Biochemist: The target is an Sm domain-containing protein from Trichonephila clavata, possibly just one domain of it: MSATVDNVPIVNPRPFLRSLVGKWVIMKLKWGLTLKGRLVISDQYVNIQLDLVEIYDGETLLSHTHTILIRCNSMVYIHELHDEECEKIVSNWQSRGEFHEIQQQG

The starting binder is a nanobody: QVQLQESGGGLVQAGGSLRLSCAASAADIIFNFMGWYRQAPGKERAAAAAANPDGTTNAADSVKGRFTISRDNAKNTVYLQMNSLKPEDTAVYYCAALDTSLDIDMYWGQGTQVTVSS

Computed backbone of the complex, before any changes:
Amino acid sequence: MSATVDNVPIVNPRPFLRSLVGKWVIMKLKWGLTLKGRLVISDQYVNIQLDLVEIYDGETLLSHTHTILIRCNSMVYIHELHDEECEKIVSNWQSRGEFHEIQQQG
Amino acid sequence: QVQLQESGGGLVQAGGSLRLSCAASAADIIFNFMGWYRQAPGKERAAAAAANPDGTTNAADSVKGRFTISRDNAKNTVYLQMNSLKPEDTAVYYCAALDTSLDIDMYWGQGTQVTVSS
């Protein structure tokens, strides 16, 4: 059972997921990991590609990677990151020297 | 099937050192990260350190500066060098590996006991 408490609909994910393309999101996986990244693609089978991804367990950063593919059955919930969280993830990638002005151009 | 085999746990005096090793049985897989979690008595399992394939690492604040993680991609093996050990480091240490090739899958070892005596 999903543990979401944010009033985010869990019944019809496709229009909601399409609305998130291009935005920074937070996604909870069934195993307890949390992904923060930019939603690039959502296909007809609700497969999701994230870009500029940080992988967390609780508050502990475990990993970062440029691209990750998530199949729909692995996701517990997804929603847009708030502005303060977006600033933090962008700052983290900038400090690694691997984030450039792509957001401003596209 | 992916299997993770830990070794190197044991009993050590406070201030001492231990080195943990974990080898994955699936040499064909390049895991997104390989790392270590620990579970102290009466506490939940928590991430301690992780290493990416490119050699970058992350560690929980509680172990930064004392634990160093390293990874040998050719052997699909991760190592945790634990220095300046404290009694609060006493825990079962679990190897973990994340595969992101098709589906996201998390694999766990059986755990190895580390006991730090005062």
């Amino acid at each position: 059972m999903s543990a979401t408490v944010d009033n985010v609909p869990i019944v019809n994910p496709r229009p909601f997921l399409r609305s998130l393309v291009g935005k920074w999101v937070i996604m909870k996986l069934k195993w307890g990991l949390t992904l923060k990244g930019r939603l690039v693609i959502s296909d007809q089978y609700v497969n999701i590609q994230l870009d500029l991804v940080e992988i967390y367990d609780g508050e502990t950063l475990l990993s970062h990677t440029h691209t990750i593919l998530i199949r729909c059955n692995s996701m517990v919930y997804i929603h847009e990151l708030h502005d303060e969280e977006c600033e933090k993830i962008v700052s983290n990638w900038q400090s690694r020297g691997e984030f450039h002005e792509i957001q401003q151009q596209g | 099937q992916v299997q993770l085999q830990e070794s190197g746990g044991g009993l050590v005096q406070a201030g001492g050192s231990l080195r943990l090793s974990c080898a994955a049985s699936a040499a064909d897989i390049i895991f997104n990260f390989m790392g270590w979690y620990r579970q102290a008595p009466g506490k939940e399992r928590a991430a301690a350190a992780a290493a990416n394939p490119d050699g970058t690492t992350n560690a929980a604040d509680s172990v930064k500066g004392r634990f160093t993680i390293s990874r040998d991609n050719a052997k699909n093996t991760v190592y945790l060098q634990m220095n300046s050990l404290k009694p609060e480091d006493t825990a079962v240490y679990y190897c973990a590996a994340l595969d992101t090739s098709l589906d996201i899958d998390m694999y766990w070892g059986q755990g190895t006991q580390v006991t730090v005596s005062s």

Where do they meet?

Structural biologist: Every structure and outcome here is a computed prediction, untested by experiment. Numbering runs sequentially along each chain, with no antibody scheme.

The site is mostly strands. The binder's CDR1 and CDR2 loops gather around target L61, L62 and S63, while its framework meets target D57 and T60. CDR3 covers a hydrophobic patch that includes target W31, L33, I55 and I68, and binder D103 forms a salt bridge with target R71.

Biochemist: Each step edits the current lead, initially this nanobody. Is predicted binding gained or reduced with L to W at position 98?

Structural biologist: Reduced, so the edit is dropped. In CDR3, L98 rests against target L33 and I55. Tryptophan keeps those partners and also reaches target L29, L35 and I68. Touching more residues need not mean fitting better, and the rigid ring may be too bulky here.

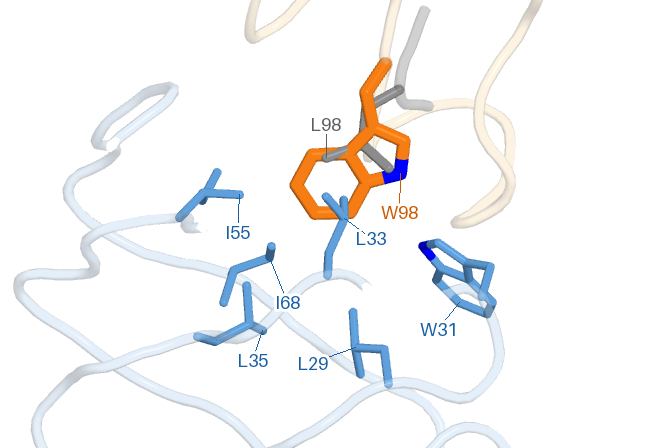
L to W at position 98, with the old side chain gray, the new one orange, and target residues including L33, I55 and I68 blue. Dashes in these pictures mark polar contacts in a single prediction; some don't hold up in repeat predictions, and the text doesn't count them.

Biochemist: Tell me what F to R at position 33 does to affinity.

Structural biologist: Lowers it sharply, in the prediction. F33, in CDR1, lies against target L62 and S63, whereas the arginine variant has no reliable placement. Putting a charge against that leucine is plausibly costly. F33 stays.

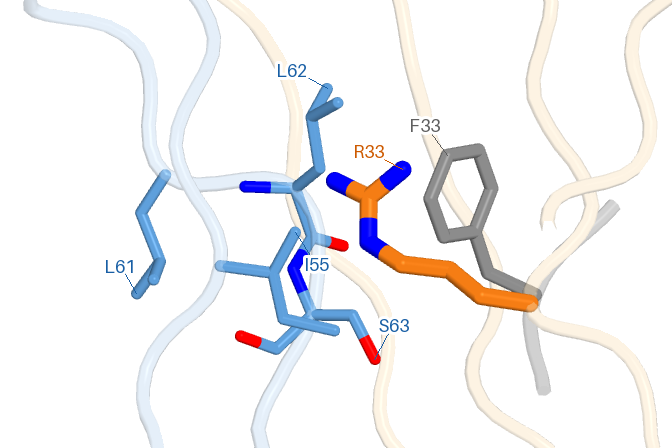
F to R at position 33, laid onto the earlier design's pose beside target L62 and S63.

Biochemist: How does T to S at position 100 compare with the current lead?

Structural biologist: It closely matches the lead's predicted affinity and is not adopted. Either CDR3 residue contacts target I68, suggesting that threonine's extra methyl group contributes little.

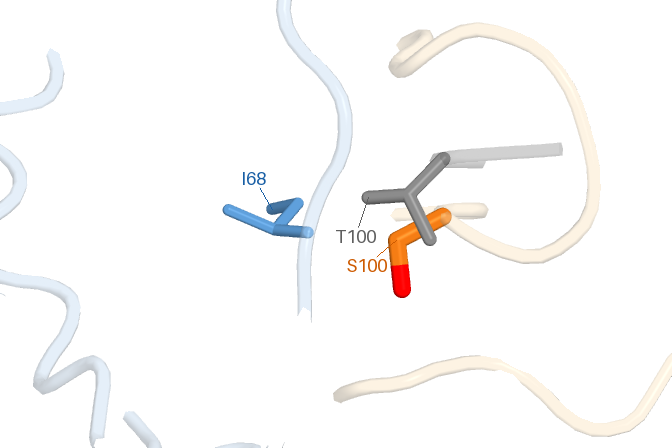
T to S at position 100, beside target I68.

Biochemist: Is binding gained or reduced with N to D at position 52?

Structural biologist: Neither; predicted binding is about the same, and N52 remains. This CDR2 asparagine hydrogen-bonds to target S63, while aspartate only grazes S63 and H64. A new bond from the backbone of binder N32 to target S63 may compensate.

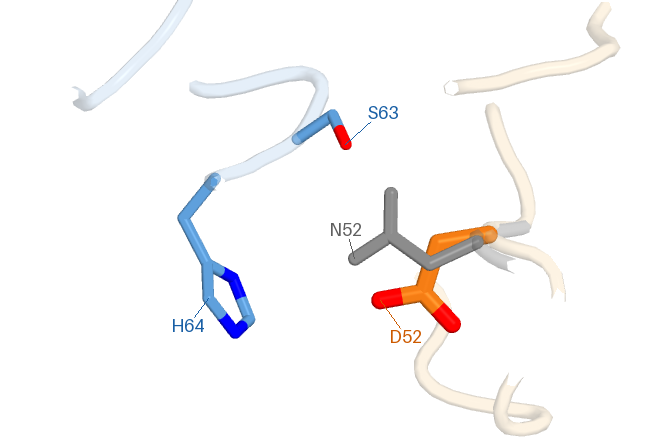
N to D at position 52, near target S63 and H64.

Biochemist: What do F to Y at position 33 and I to M at position 104 together do to affinity?

Structural biologist: They lower predicted affinity greatly, and neither is kept. In the lead, F33 meets target L62 and S63, and CDR3's I104 nestles against target L29, W31 and I70. The variant cannot be placed with confidence, and either edit could be responsible.

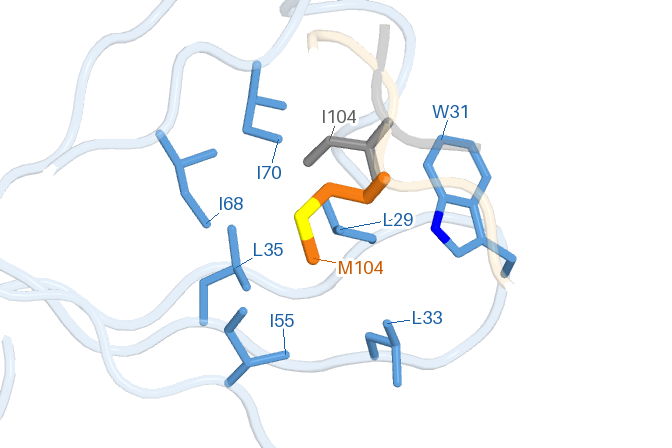
I to M at position 104, with target residues including L29, W31 and I70.

Biochemist: How does N to S at position 32 measure up to the current lead?

Structural biologist: It falls short in modelled affinity, so N32 stays. This CDR1 asparagine hydrogen-bonds to target S63; serine does so through its backbone. The shorter side chain may be a poorer polar partner, even though binder N52 gains a bond to the backbone of target H64.

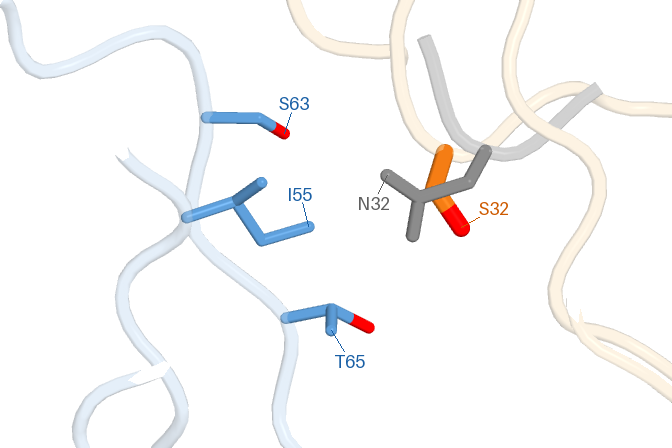
N to S at position 32, with target I55, S63 and T65.

Biochemist: Is binding gained or reduced with L to I at position 102?

Structural biologist: Neither, as computed, and the lead stands. L102 in CDR3 only brushes target L69 and R71, and isoleucine only brushes L69. With so little contact, the branching probably matters little.

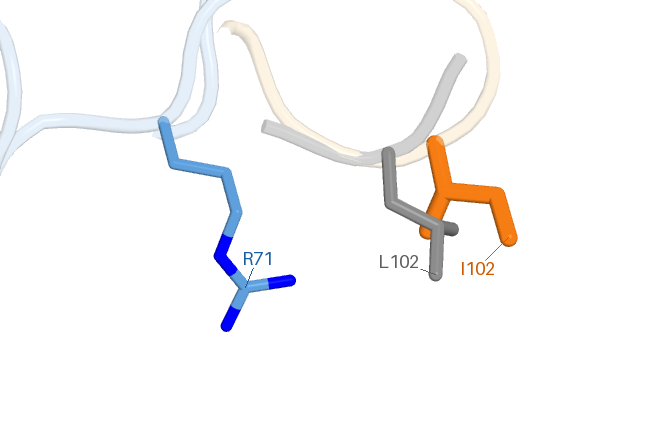
L to I at position 102, near target R71.

Biochemist: Tell me what A to V at position 50 plus L to Y at position 98 does to affinity.

Structural biologist: The pair is predicted to lower it steeply and is discarded. Binder A50, in CDR2, sits against target L62, and binder L98 against target L33 and I55. Both edits add bulk, so crowding is possible, but there is no trustworthy pose to show it, and this step cannot separate their effects.

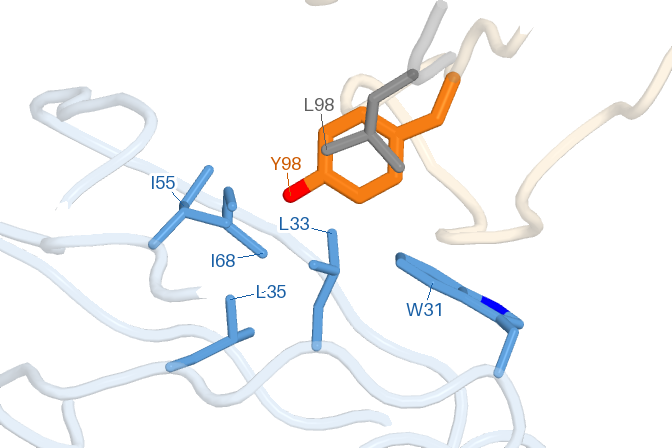
L to Y at position 98, with target residues including L33 and I55.

Biochemist: How does N to Q at position 58 with I to T at position 104 compare with the current lead?

Structural biologist: It falls short in predicted affinity, so neither carries forward. In CDR2, glutamine preserves the packing against target L61 and L62 but loses asparagine's hydrogen bond to the L62 backbone. Threonine keeps target W31 and I70, trades L29 for I68, and bonds to the L69 backbone. The loss cannot be assigned to either edit alone.

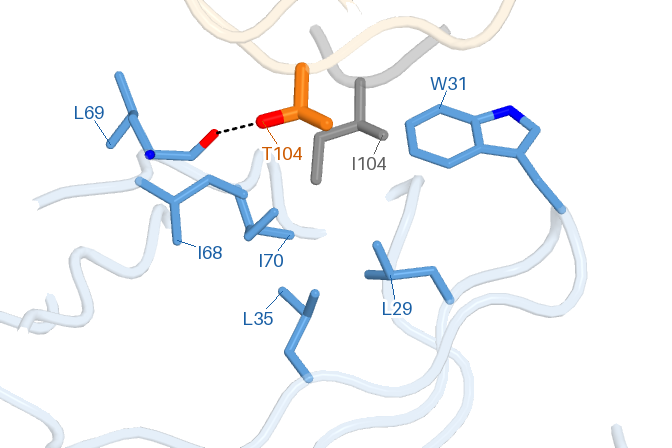
I to T at position 104, with target residues including W31, I68, L69 and I70.

Biochemist: Is binding gained or reduced with N to F at position 52?

Structural biologist: Greatly reduced, by prediction, and the edit is rejected. No dependable pose emerges. Phenylalanine cannot replace asparagine's side-chain hydrogen bonding near target S63, but aspartate lost that bond harmlessly, so the large nonpolar ring is the likelier problem.

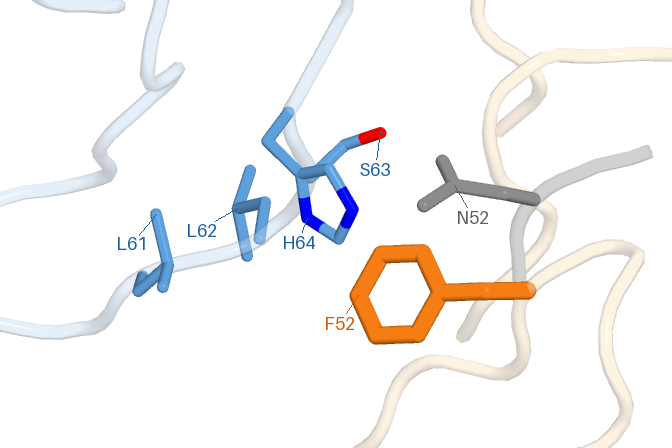
N to F at position 52, with target L61 through H64.

Biochemist: What does N to R at position 58 do to affinity?

Structural biologist: Lowers the computed affinity a great deal, so N58 stays. Asparagine lies against target L61 and L62 and bonds to the latter's backbone. The arginine variant's placement is uncertain, but a long, charged side chain may suit those leucines poorly.

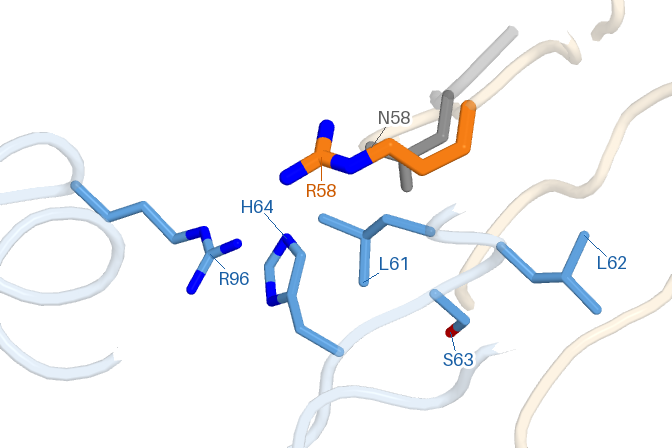
N to R at position 58, with target L61 through H64 and R96.

Biochemist: How does L to G at position 102 with I to A at position 104 compare with the current lead?

Structural biologist: It outperforms it in predicted affinity, and both edits enter the lead. Glycine, like leucine, hardly touches the target. Alanine gives up target L29 and I70, keeps W31, adds I68 and makes a backbone-to-backbone hydrogen bond with L69. The backbone of binder A47 also gains a bond to target D57. Smaller residues may let CDR3 settle closer to the target strand, though neither edit can take the credit alone.

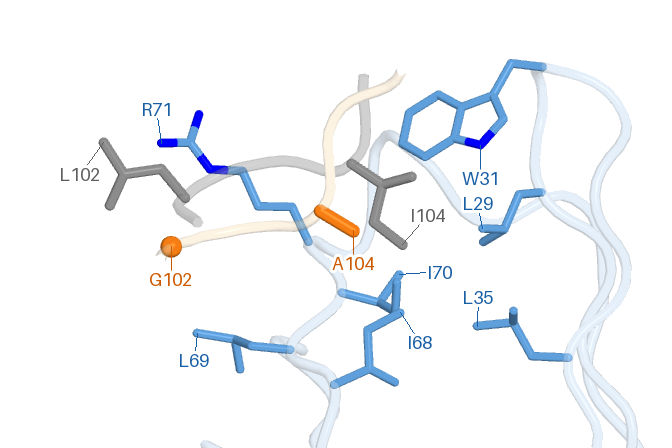
L to G at position 102 and I to A at position 104, with target residues including W31, I68 and L69.

Biochemist: Is binding gained or reduced with A to G at position 50?

Structural biologist: Reduced, in the prediction, so A50 is retained. Its methyl group touches target L62, while glycine holds no steady contact. Binder A47 also loses target D57 and L62. Binder D103 gains contacts with target W31, R71 and S74, apparently too little to offset the lost packing.

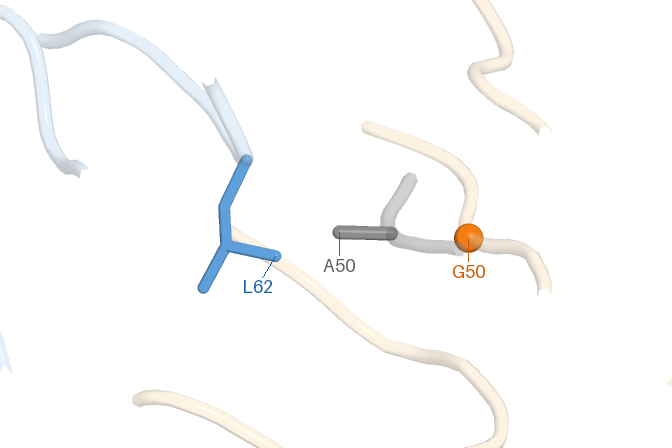
A to G at position 50, beside target L62.

Biochemist: Tell me what F to I at position 33 with M to L at position 106 does to affinity.

Structural biologist: Expected affinity drops severely, and both are set aside. In the lead, F33 contacts target L62 and S63, and CDR3's M106 contacts target W31. The variant has no reliable pose to explain the drop. Every variant replacing F33 has fared badly, which casts suspicion on that edit without clearing the other.

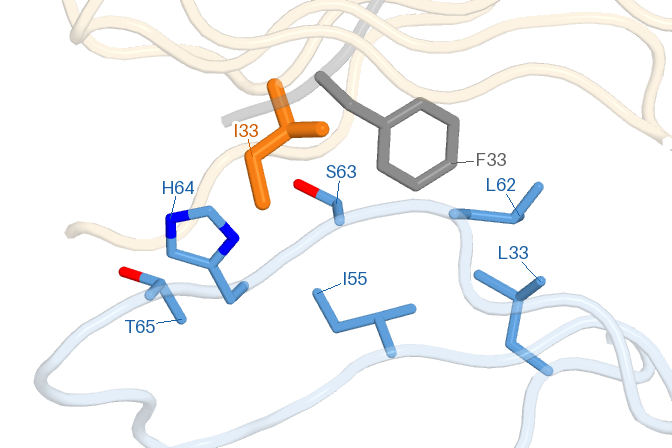
F to I at position 33, with target residues including L62 and S63.

Biochemist: How does N to Y at position 58 compare with the current lead?

Structural biologist: It is a close match in modelled affinity, so the lead is unchanged. Tyrosine keeps target L61 and L62, extends to S63 and H64, and hydrogen-bonds to H64 instead of the L62 backbone. The backbone bonds from binder A47 and A104 disappear, so gains and losses may cancel.

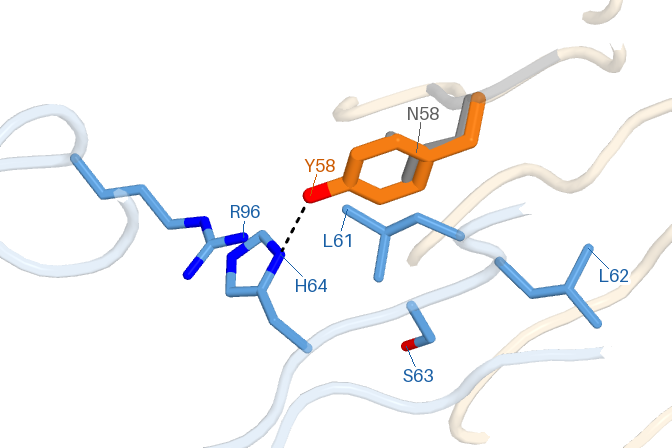
N to Y at position 58, with target L61 through H64 and R96.

Biochemist: Is binding gained or reduced with L to Y at position 98 on its own?

Structural biologist: Predicted binding is much reduced, and L98 stays. Leucine in this lead contacts target L33; tyrosine adds target W31, I55 and I68. However, binder A47 and A104 lose their backbone bonds to target D57 and L69, respectively. As with tryptophan, an aromatic ring here may disturb how the binder sits.

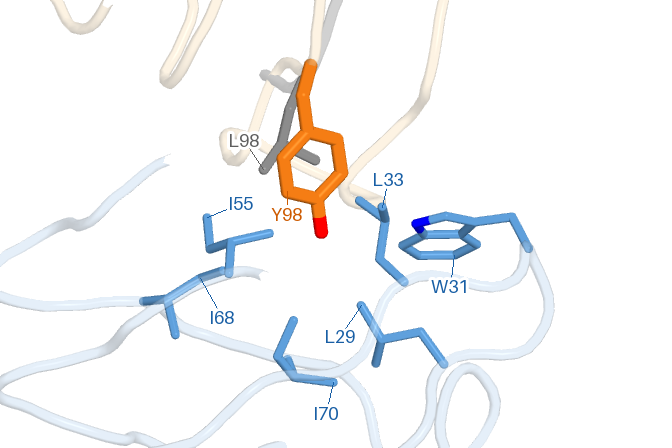
L to Y at position 98, with target residues including W31, L33, I55 and I68.

Biochemist: What does N to Q at position 52 do to affinity?

Structural biologist: Raises it, as modelled, and Q52 joins the current lead. Glutamine keeps the packing and hydrogen bond with target S63 and adds bonding to H64, including its backbone. The extra methylene probably gives the amide a more useful reach.

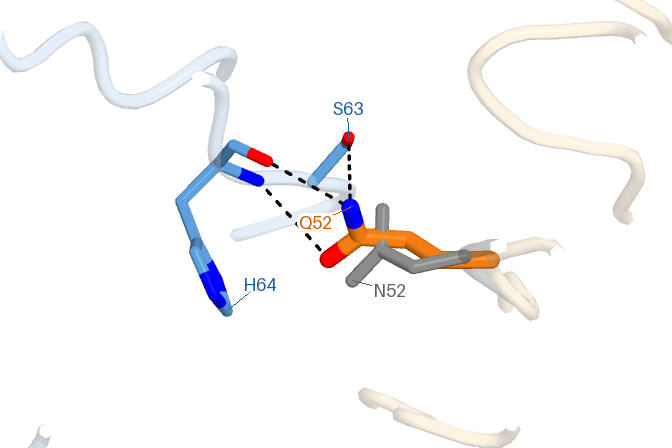
N to Q at position 52, beside target S63 and H64.

Biochemist: How does M to F at position 106 compare with the current lead?

Structural biologist: It surpasses it in predicted affinity and is carried forward. Both side chains lie against target W31 and L33, but the ring may fit that hydrophobic surface more snugly. Bonds shift elsewhere too: binder N32 replaces Q52 at the target H64 backbone, and binder A47 replaces Y37 in bonding to target D57.

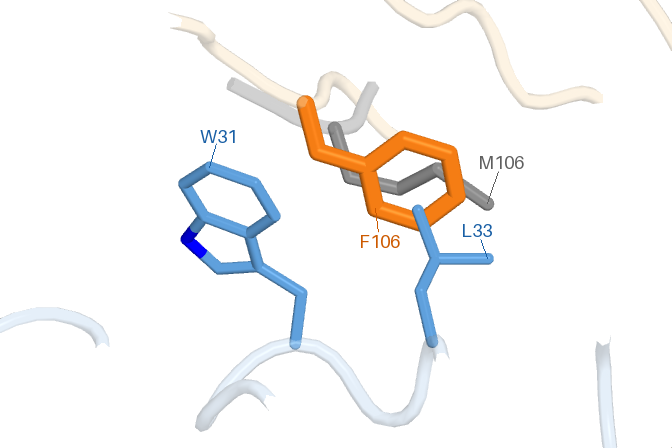
M to F at position 106, beside target W31 and L33.

Biochemist: Is binding gained or reduced with A to I at position 104?

Structural biologist: Neither; computed binding is about level, so A104 remains. Isoleucine keeps target W31 and regains L29, but loses I68 and the L69 backbone bond. Alanine therefore seems dispensable in this setting, and its earlier gain may have depended on binder G102.

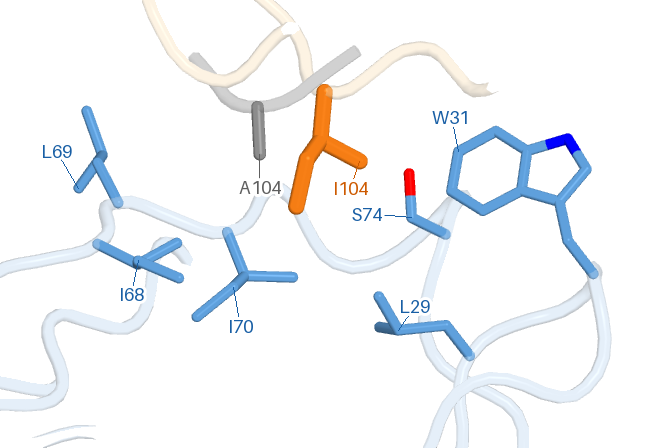
A to I at position 104, with target residues including L29, W31, I68 and L69.

Biochemist: Which design comes out best overall?

Structural biologist: The one with N to Q at position 52, L to G at position 102, I to A at position 104 and M to F at position 106. It is predicted to bind far better than the start, with a confidently modelled interface.

Its sequence is: QVQLQESGGGLVQAGGSLRLSCAASAADIIFNFMGWYRQAPGKERAAAAAAQPDGTTNAADSVKGRFTISRDNAKNTVYLQMNSLKPEDTAVYYCAALDTSGDADFYWGQGTQVTVSS

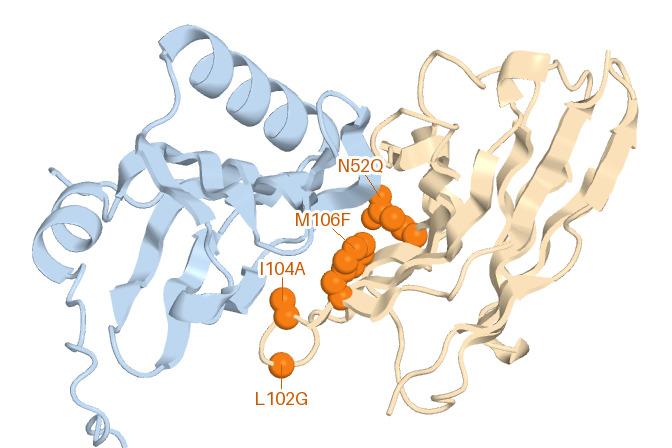
The whole final complex, with the target pale blue, the binder pale orange and side chains that differ from the start as orange spheres.

Biochemist: So what does this target want from a binder?

Structural biologist: Along target L61 to H64, the predictions favor close packing beside hydrogen-bonding groups: binder F33 and a small A50 against target L62, with the amides of binder N32 and Q52 at target S63. Binder position 58 accepts asparagine or tyrosine. Framework Y37 and A47 meet target D57.

On the hydrophobic patch, they favor an aliphatic binder L98 against target L33 and I55, and an aromatic binder F106 against target W31 and L33. Binder position 100 accepts threonine or serine, and G102 works with alanine or isoleucine at 104. Binder D103 retains its salt bridge to target R71, though no edit tests its importance.

In the binder, the predictions argue against replacing F33, and against glycine at 50, phenylalanine at 52, arginine at 58, and tryptophan or tyrosine at 98, even where a larger side chain touches more of the target.